The target was a DUF427 domain-containing protein from the fungal order Polyporales. Its site was largely a surface of loops and strands, and the binder was a helical miniprotein of 92 residues. Nothing here was measured: all structures and outcomes were predicted.

Target sequence: MTVGINQHSAPDAVAFFWHNIMVKVSLSGTVLADSDDTITVEGNHYFPPDAVNAAALTPSTTHTTCPYKGVASYYNATLNGKTVVNDVAWYYPEPKEAANAIGGYVAFYKSKVDIDE

Starting binder: MSEDPEKEFEEDLELLFKQAEELKKKGKIAPEHASQIAGALAYFYSKNGKGKEYAKKFNEFLEEVDEENAEEKLEEAKEELKEIIKEIKKKR

The predicted pose of the binder on its target:
Amino acid sequence: MTVGINQHSAPDAVAFFWHNIMVKVSLSGTVLADSDDTITVEGNHYFPPDAVNAAALTPSTTHTTCPYKGVASYYNATLNGKTVVNDVAWYYPEPKEAANAIGGYVAFYKSKVDIDE
Amino acid sequence: MSEDPEKEFEEDLELLFKQAEELKKKGKIAPEHASQIAGALAYFYSKNGKGKEYAKKFNEFLEEVDEENAEEKLEEAKEELKEIIKEIKKKR
Repeated sequence: MTVGINQHSAPDAVAFFWHNIMVKVSLSGTVLADSDDTITVEGNHYFPPDAVNAAALTPSTTHTTCPYKGVASYYNATLNGKTVVNDVAWYYPEPKEAANAIGGYVAFYKSKVDIDE
Repeated sequence: MSEDPEKEFEEDLELLFKQAEELKKKGKIAPEHASQIAGALAYFYSKNGKGKEYAKKFNEFLEEVDEENAEEKLEEAKEELKEIIKEIKKKR
């Protein structure tokens, strides 16, 4: 139930912020994501799927569970056909109701990539 | 879609705690590991009428956590999560 959401489908204490600033993620000179249309949740930028460099990201077998967002799936970074960073990013393909706004959106570990805003 | 949402949420809180314990065994703790636990606490407090109070604490946590203190922050959040799990079981 996302009643109090109406802060954008989340309870009052967990806020979803839409941004109009450009955020760019890169790794070793390759752009992994680039958008001025991200959503911030828990201090992480979530990128719409159409802003993500799908050729550089390959599925990982890692999954984790969040009690209110659901099960996260992960990507590895693959450059020139070779995996260079394991579990660089995550997304919620089937989010729980509280996190519907970020369904399919991709977030990155800040320590594993370069983020420019 | 939910059979018993309160029980499922409690089980997922316990799984979150277990996932956090496994991270300690693997070494590197990132700020995002700590902020995920803090987000789950914030969600719990919002559902229990303490959202406004906890929002401030959560935002301060997000401002404070960084790569240098991530492990300490993870442990702080894990201890609070443990207390919430205990409280939920007691109210059953």

At the start, the binder's first helix lay across target Thr64, Thr65 and Pro67 and formed salt bridges with target Lys96. Its second helix ran from target Tyr109 to target Pro11 and Ala13, and its third touched target Ala13 and Glu42. Each trial edited the running best binder.

The first trial, p.Glu32Lys, brought a large predicted loss in complex formation. In the second helix, binder Glu32 had rested against target Trp90 and Tyr109 and engaged Lys110 through both a salt bridge and a backbone hydrogen bond. The variant could not be placed reliably, plausibly because it set one positive charge against another.

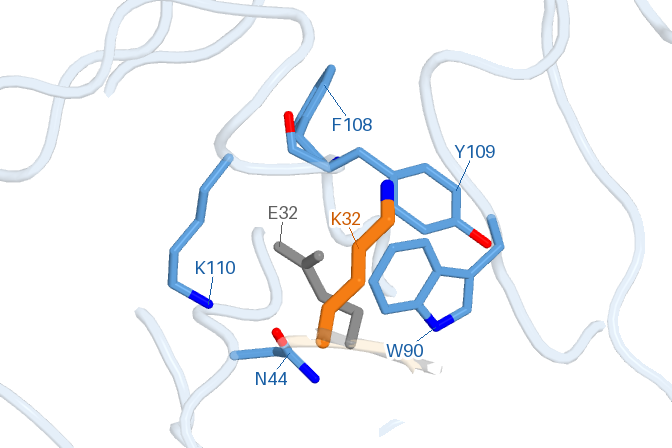
The p.Glu32Lys variant laid onto the earlier pose near target Trp90, Tyr109 and Lys110, with the old side chain gray, the new one orange and target residues blue. Only one of the repeated predictions is pictured each time, with dashes for its possible hydrogen bonds; only those that persist from model to model count as bonds in the text.

The p.Leu16Met variant, set against the running best, was a stronger predicted binder and replaced it. Leucine in this first-helix position had contacted target Pro67, while methionine also reached Cys66. Its longer, unbranched chain probably followed that surface more closely.

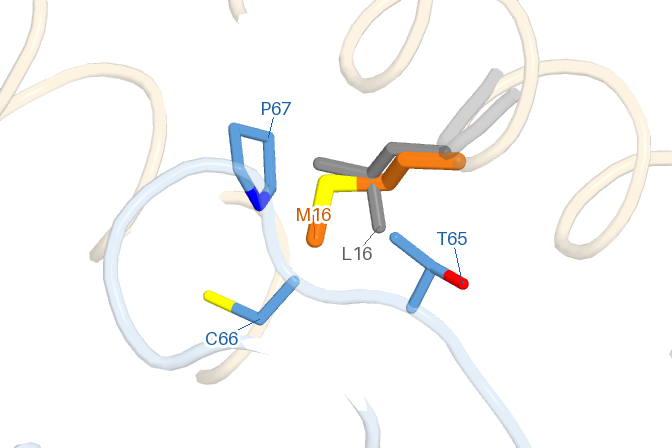
Binder p.Leu16Met beside target Thr65, Cys66 and Pro67.

With p.Lys47Glu introduced in the second helix, predicted affinity held about steady, and the edit was not kept. Neither side chain made lasting contact with the target, which may explain why reversing the charge mattered so little.

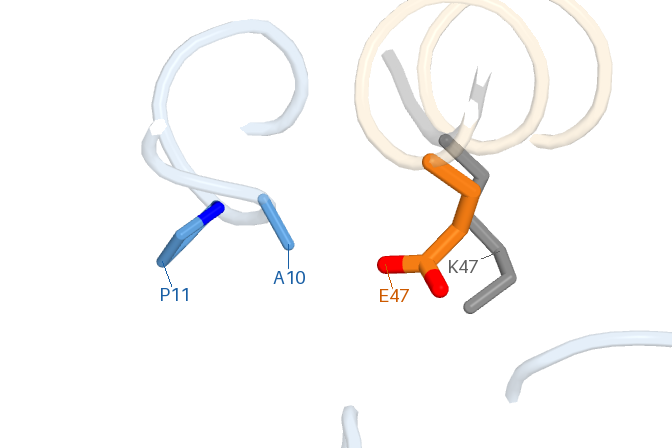
Binder p.Lys47Glu with target Ala10 and Pro11.

Combining p.Ala30Gly, p.Ala42Pro and p.Glu67Arg caused a large predicted loss. The original residues had touched target Tyr109, Ala13 and Ser111, respectively, and the variant had no dependable pose. Proline could have disrupted the second helix and glycine loosened the preceding loop, but the effects could not be separated.

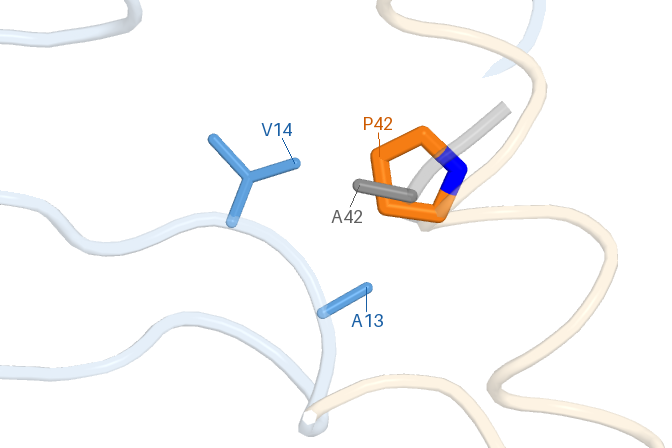
Binder p.Ala42Pro near target Ala13 and Val14.

The variant carrying p.Glu32Asp, p.Lys52Glu and p.Ala55Ile was predicted to bind far more weakly. Binder Asp32 kept the backbone hydrogen bond to target Lys110 but lost the salt bridge, perhaps for lack of reach. In the third helix, Glu52 gave up a marginal contact with target Asp12, and Ile55 met that aspartate instead of Ala13. Binder Ser46 also lost its hydrogen bond to the target Ala13 backbone. No single edit could be blamed.

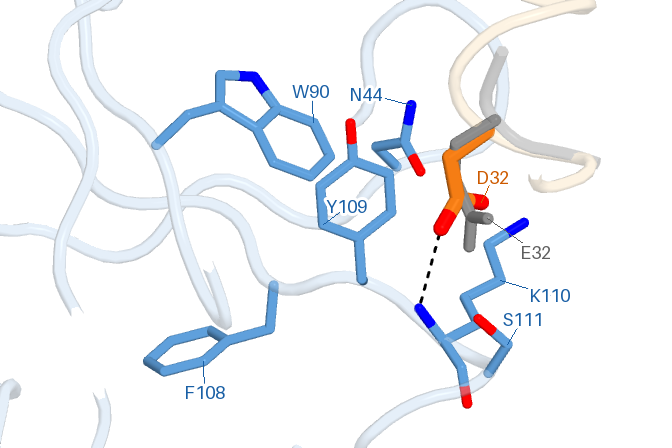
Binder p.Glu32Asp among target Trp90, Tyr109 and Lys110.

With p.Leu13Val, p.Ala30Thr and p.Glu32Asp introduced together, predicted affinity fell steeply. Binder Val13 only grazed target Pro67, as Thr30 did Tyr109, and Asp32 lost target Trp90 and Lys110 altogether. New contacts from binder Ser46 to the target Asp12 backbone and from binder Phe58 to target Val14 apparently did not compensate.

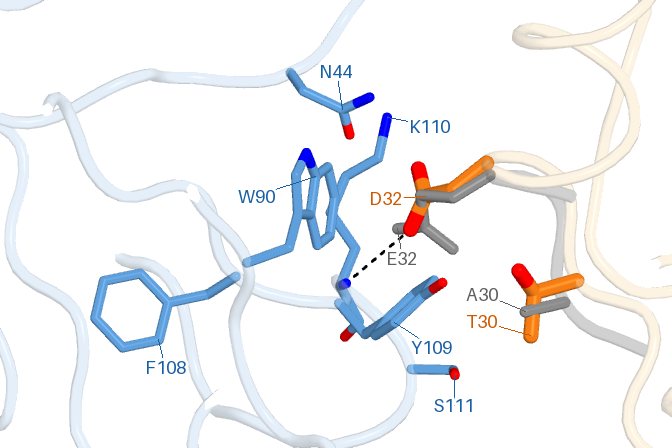
Binder p.Glu32Asp and p.Ala30Thr near target Trp90, Tyr109 and Lys110.

The edit p.Pro5Lys gave a predicted gain and was carried forward. Neither residue touched the target consistently, so contacts did not explain it. An effect on the start of the first helix, or on overall charge, was possible.

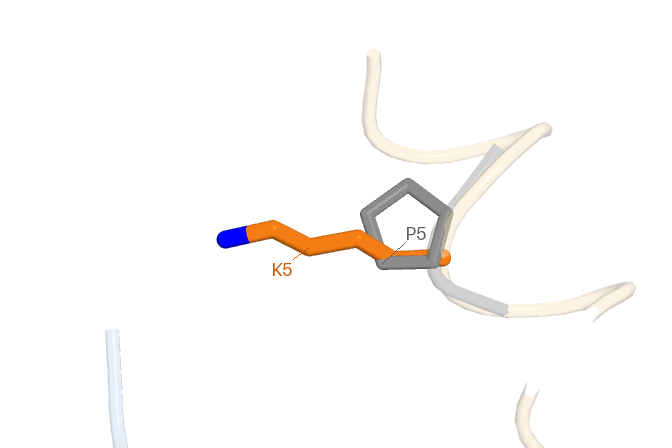
Binder p.Pro5Lys, with no target residue close enough to draw.

The p.Met16Ala variant was a weaker predicted binder than the running best. Methionine had covered target Cys66 and Pro67, whereas alanine merely brushed Thr65. A methyl group seemed too short to supply that packing.

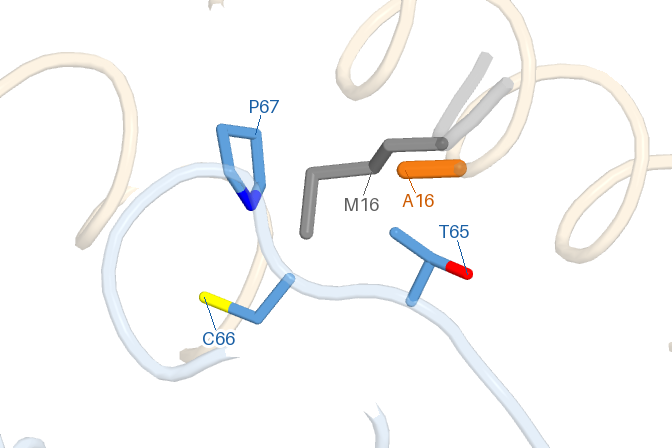
Binder p.Met16Ala beside target Thr65, Cys66 and Pro67.

With p.Phe9Lys, p.Ser35Asp and p.Phe58Tyr introduced, predicted affinity dropped sharply, and no trustworthy pose emerged. Binder Phe9 had lain on target Pro67, Ser35 close to target Glu42 and Asn44, and Phe58 on target Ala13, Val14 and Glu42. Losing a ring from the proline or bringing an acid toward Glu42 could each have been costly, but neither was tested alone.

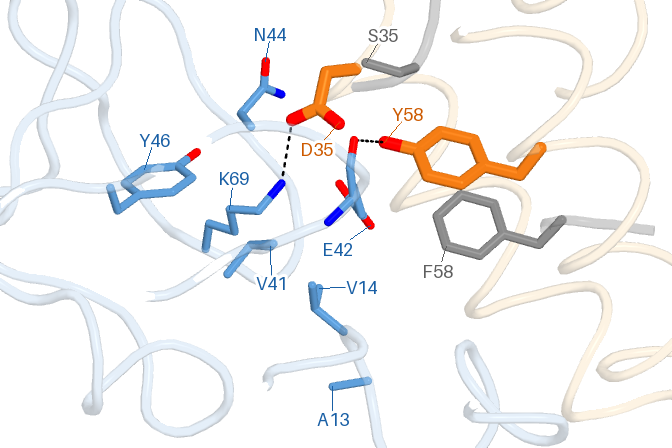
Binder p.Phe58Tyr and p.Ser35Asp near target Ala13, Val14, Glu42 and Asn44.

On its own, p.Ala30Thr produced a large predicted loss. Alanine in this binder loop had sat against target Tyr109. Threonine made only glancing contact with target Tyr74 and Tyr109, and binder Glu32 lost its salt bridge to target Lys110. The branched side chain may have nudged this corner of the interface out of register.

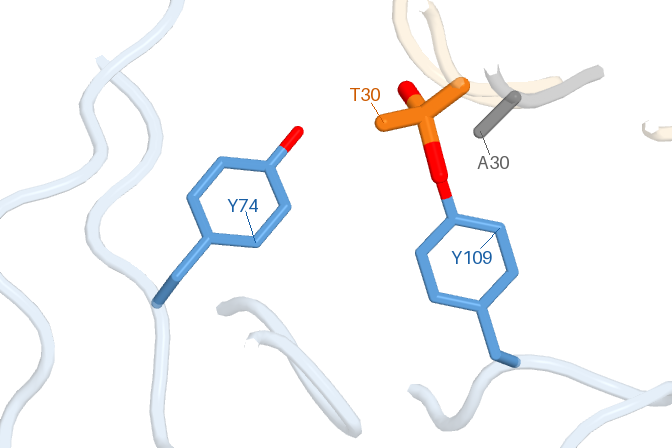
Binder p.Ala30Thr near target Tyr74 and Tyr109, with the old binder laid onto the new pose.

The p.Met16Val variant was predicted to be a far weaker binder. Valine retained target Pro67 but missed Cys66, and binder Asp12 came away from target Thr65. Since alanine had cost less, length alone was an unlikely explanation; valine's branching next to the backbone also suits helices poorly.

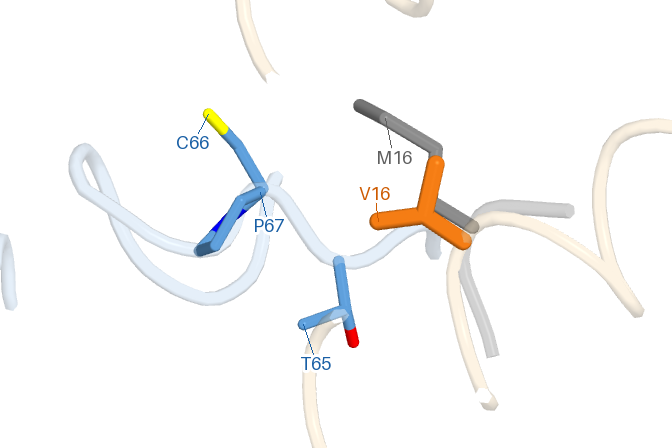
Binder p.Met16Val beside target Thr65, Cys66 and Pro67.

With p.Leu13Ile, p.Ala40Glu and p.Ala42Ser introduced, predicted affinity fell a long way. Binder Leu13 and Ala40 had both contacted target Pro67, and Ala42 had touched target Ala13. The variant's placement was uncertain. Crowding a charged glutamate against the proline was one plausible cause, though the edits were not isolated.

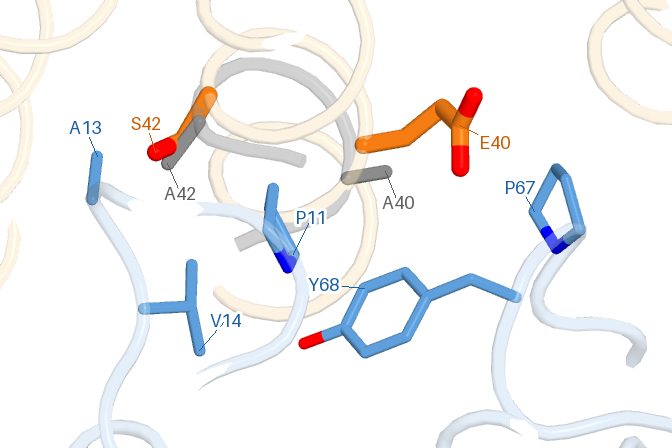
Binder p.Ala40Glu and p.Ala42Ser near target Ala13, Pro67 and Tyr68.

Together, p.Leu15Glu, p.Lys50Met and p.Phe58Tyr yielded a predicted gain and entered the running best. Binder Glu15 still lay against target Thr65, and position 50 remained without a steady target contact. Tyr58 touched target Ala13, Val14 and Glu42 more lightly than phenylalanine had. Binder Gln19 gained a hydrogen bond to the target His63 backbone, which may have helped, but the credit belonged to the set.

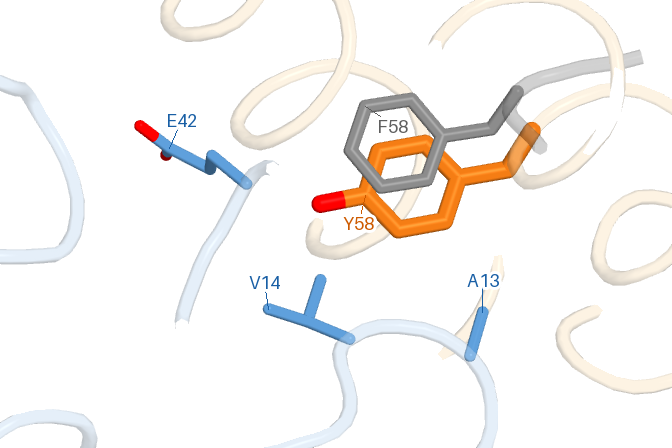
Binder p.Phe58Tyr beside target Ala13, Val14 and Glu42.

The p.Leu13Val variant was a roughly equivalent predicted binder and was not retained. Valine, like leucine, rested on target Pro67, although binder Gln19 lost its bond to target His63. This suggested that the earlier loss involving Val13 owed more to the accompanying edits.

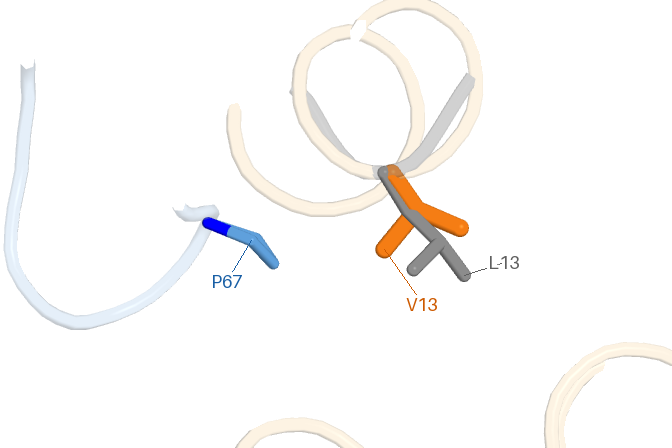
Binder p.Leu13Val beside target Pro67.

With p.Ala42Phe introduced, predicted affinity was about unchanged, and the running best stood. The ring skimmed target Ala15, whereas alanine had met target Ala13. Binder Ser35 gained a hydrogen bond to the target Glu42 backbone, binder Ala40 traded target Pro67 for Tyr68, and binder Ala30 left target Tyr109. The bulk seemed to be absorbed by rearrangement.

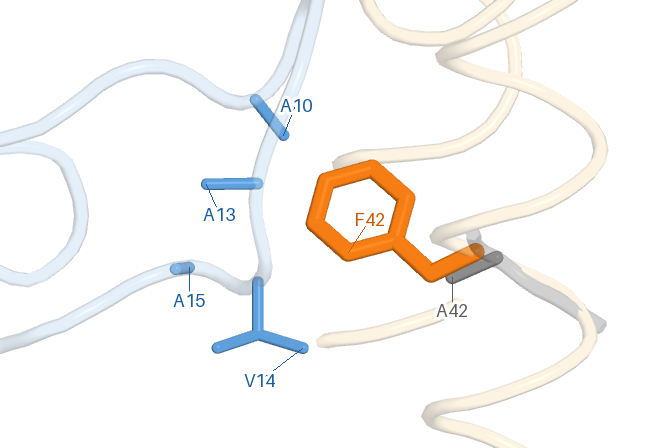
Binder p.Ala42Phe near target Ala13, Val14 and Ala15.

The edit p.Ser35Thr made no appreciable difference to predicted complex formation and was not kept. Serine in the second helix had hardly reached target Glu42, while threonine packed against it and hydrogen-bonded to its backbone. The added contacts did not explain the unchanged outcome.

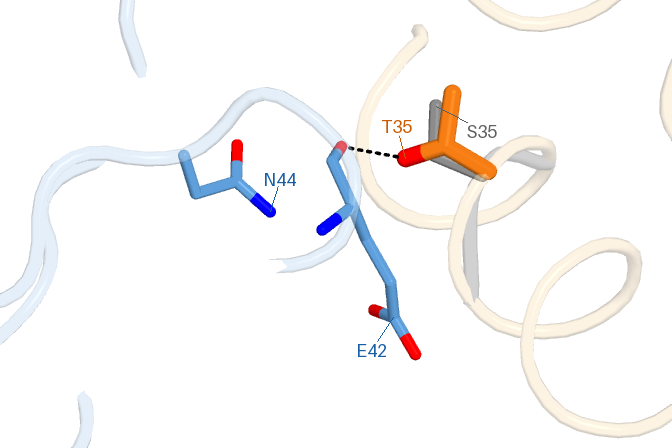
Binder p.Ser35Thr near target Glu42 and Asn44.

The best design overall carried p.Pro5Lys, p.Leu15Glu, p.Leu16Met, p.Lys50Met and p.Phe58Tyr. It was predicted to bind far better than the start, and its interface was modelled with confidence.

Final binder: MSEDKEKEFEEDLEEMFKQAEELKKKGKIAPEHASQIAGALAYFYSKNGMGKEYAKKYNEFLEEVDEENAEEKLEEAKEELKEIIKEIKKKR

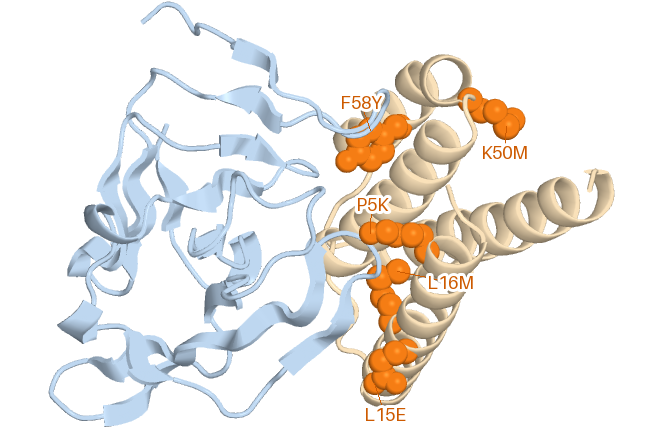
The final complex, with the target pale blue, the binder pale orange and side chains differing from the start as orange spheres.

The predictions favored a nonpolar cradle for target Pro67, built from binder Phe9, Leu13, Met16 and Ala40. Position 16 did best with long, flexible methionine, even though its contact with target Cys66 was absent from the final model. Alanine and especially valine were choices to avoid there, while position 13 tolerated valine.

At target Tyr109 and Lys110, the predictions favored a small alanine at binder position 30 and glutamate at 32. Threonine at 30 and lysine at 32 were each very costly, and aspartate at 32 appeared only in combinations that fared badly.

Other final contacts were never probed directly. Binder Glu8 and Asp12 paired with target Lys96, binder Gln19 bonded to the target His63 and Thr65 backbone, and binder His33 and Gln36 bonded to target Tyr109 and Tyr92, respectively. Binder Tyr43 packed among target Pro11, Tyr68 and Ala98.

Binder positions 35, 42 and 47 accepted threonine, phenylalanine and glutamate, respectively, without benefit. Above all, the predictions favored keeping target Pro67 covered by nonpolar side chains and keeping a glutamate within reach of target Lys110.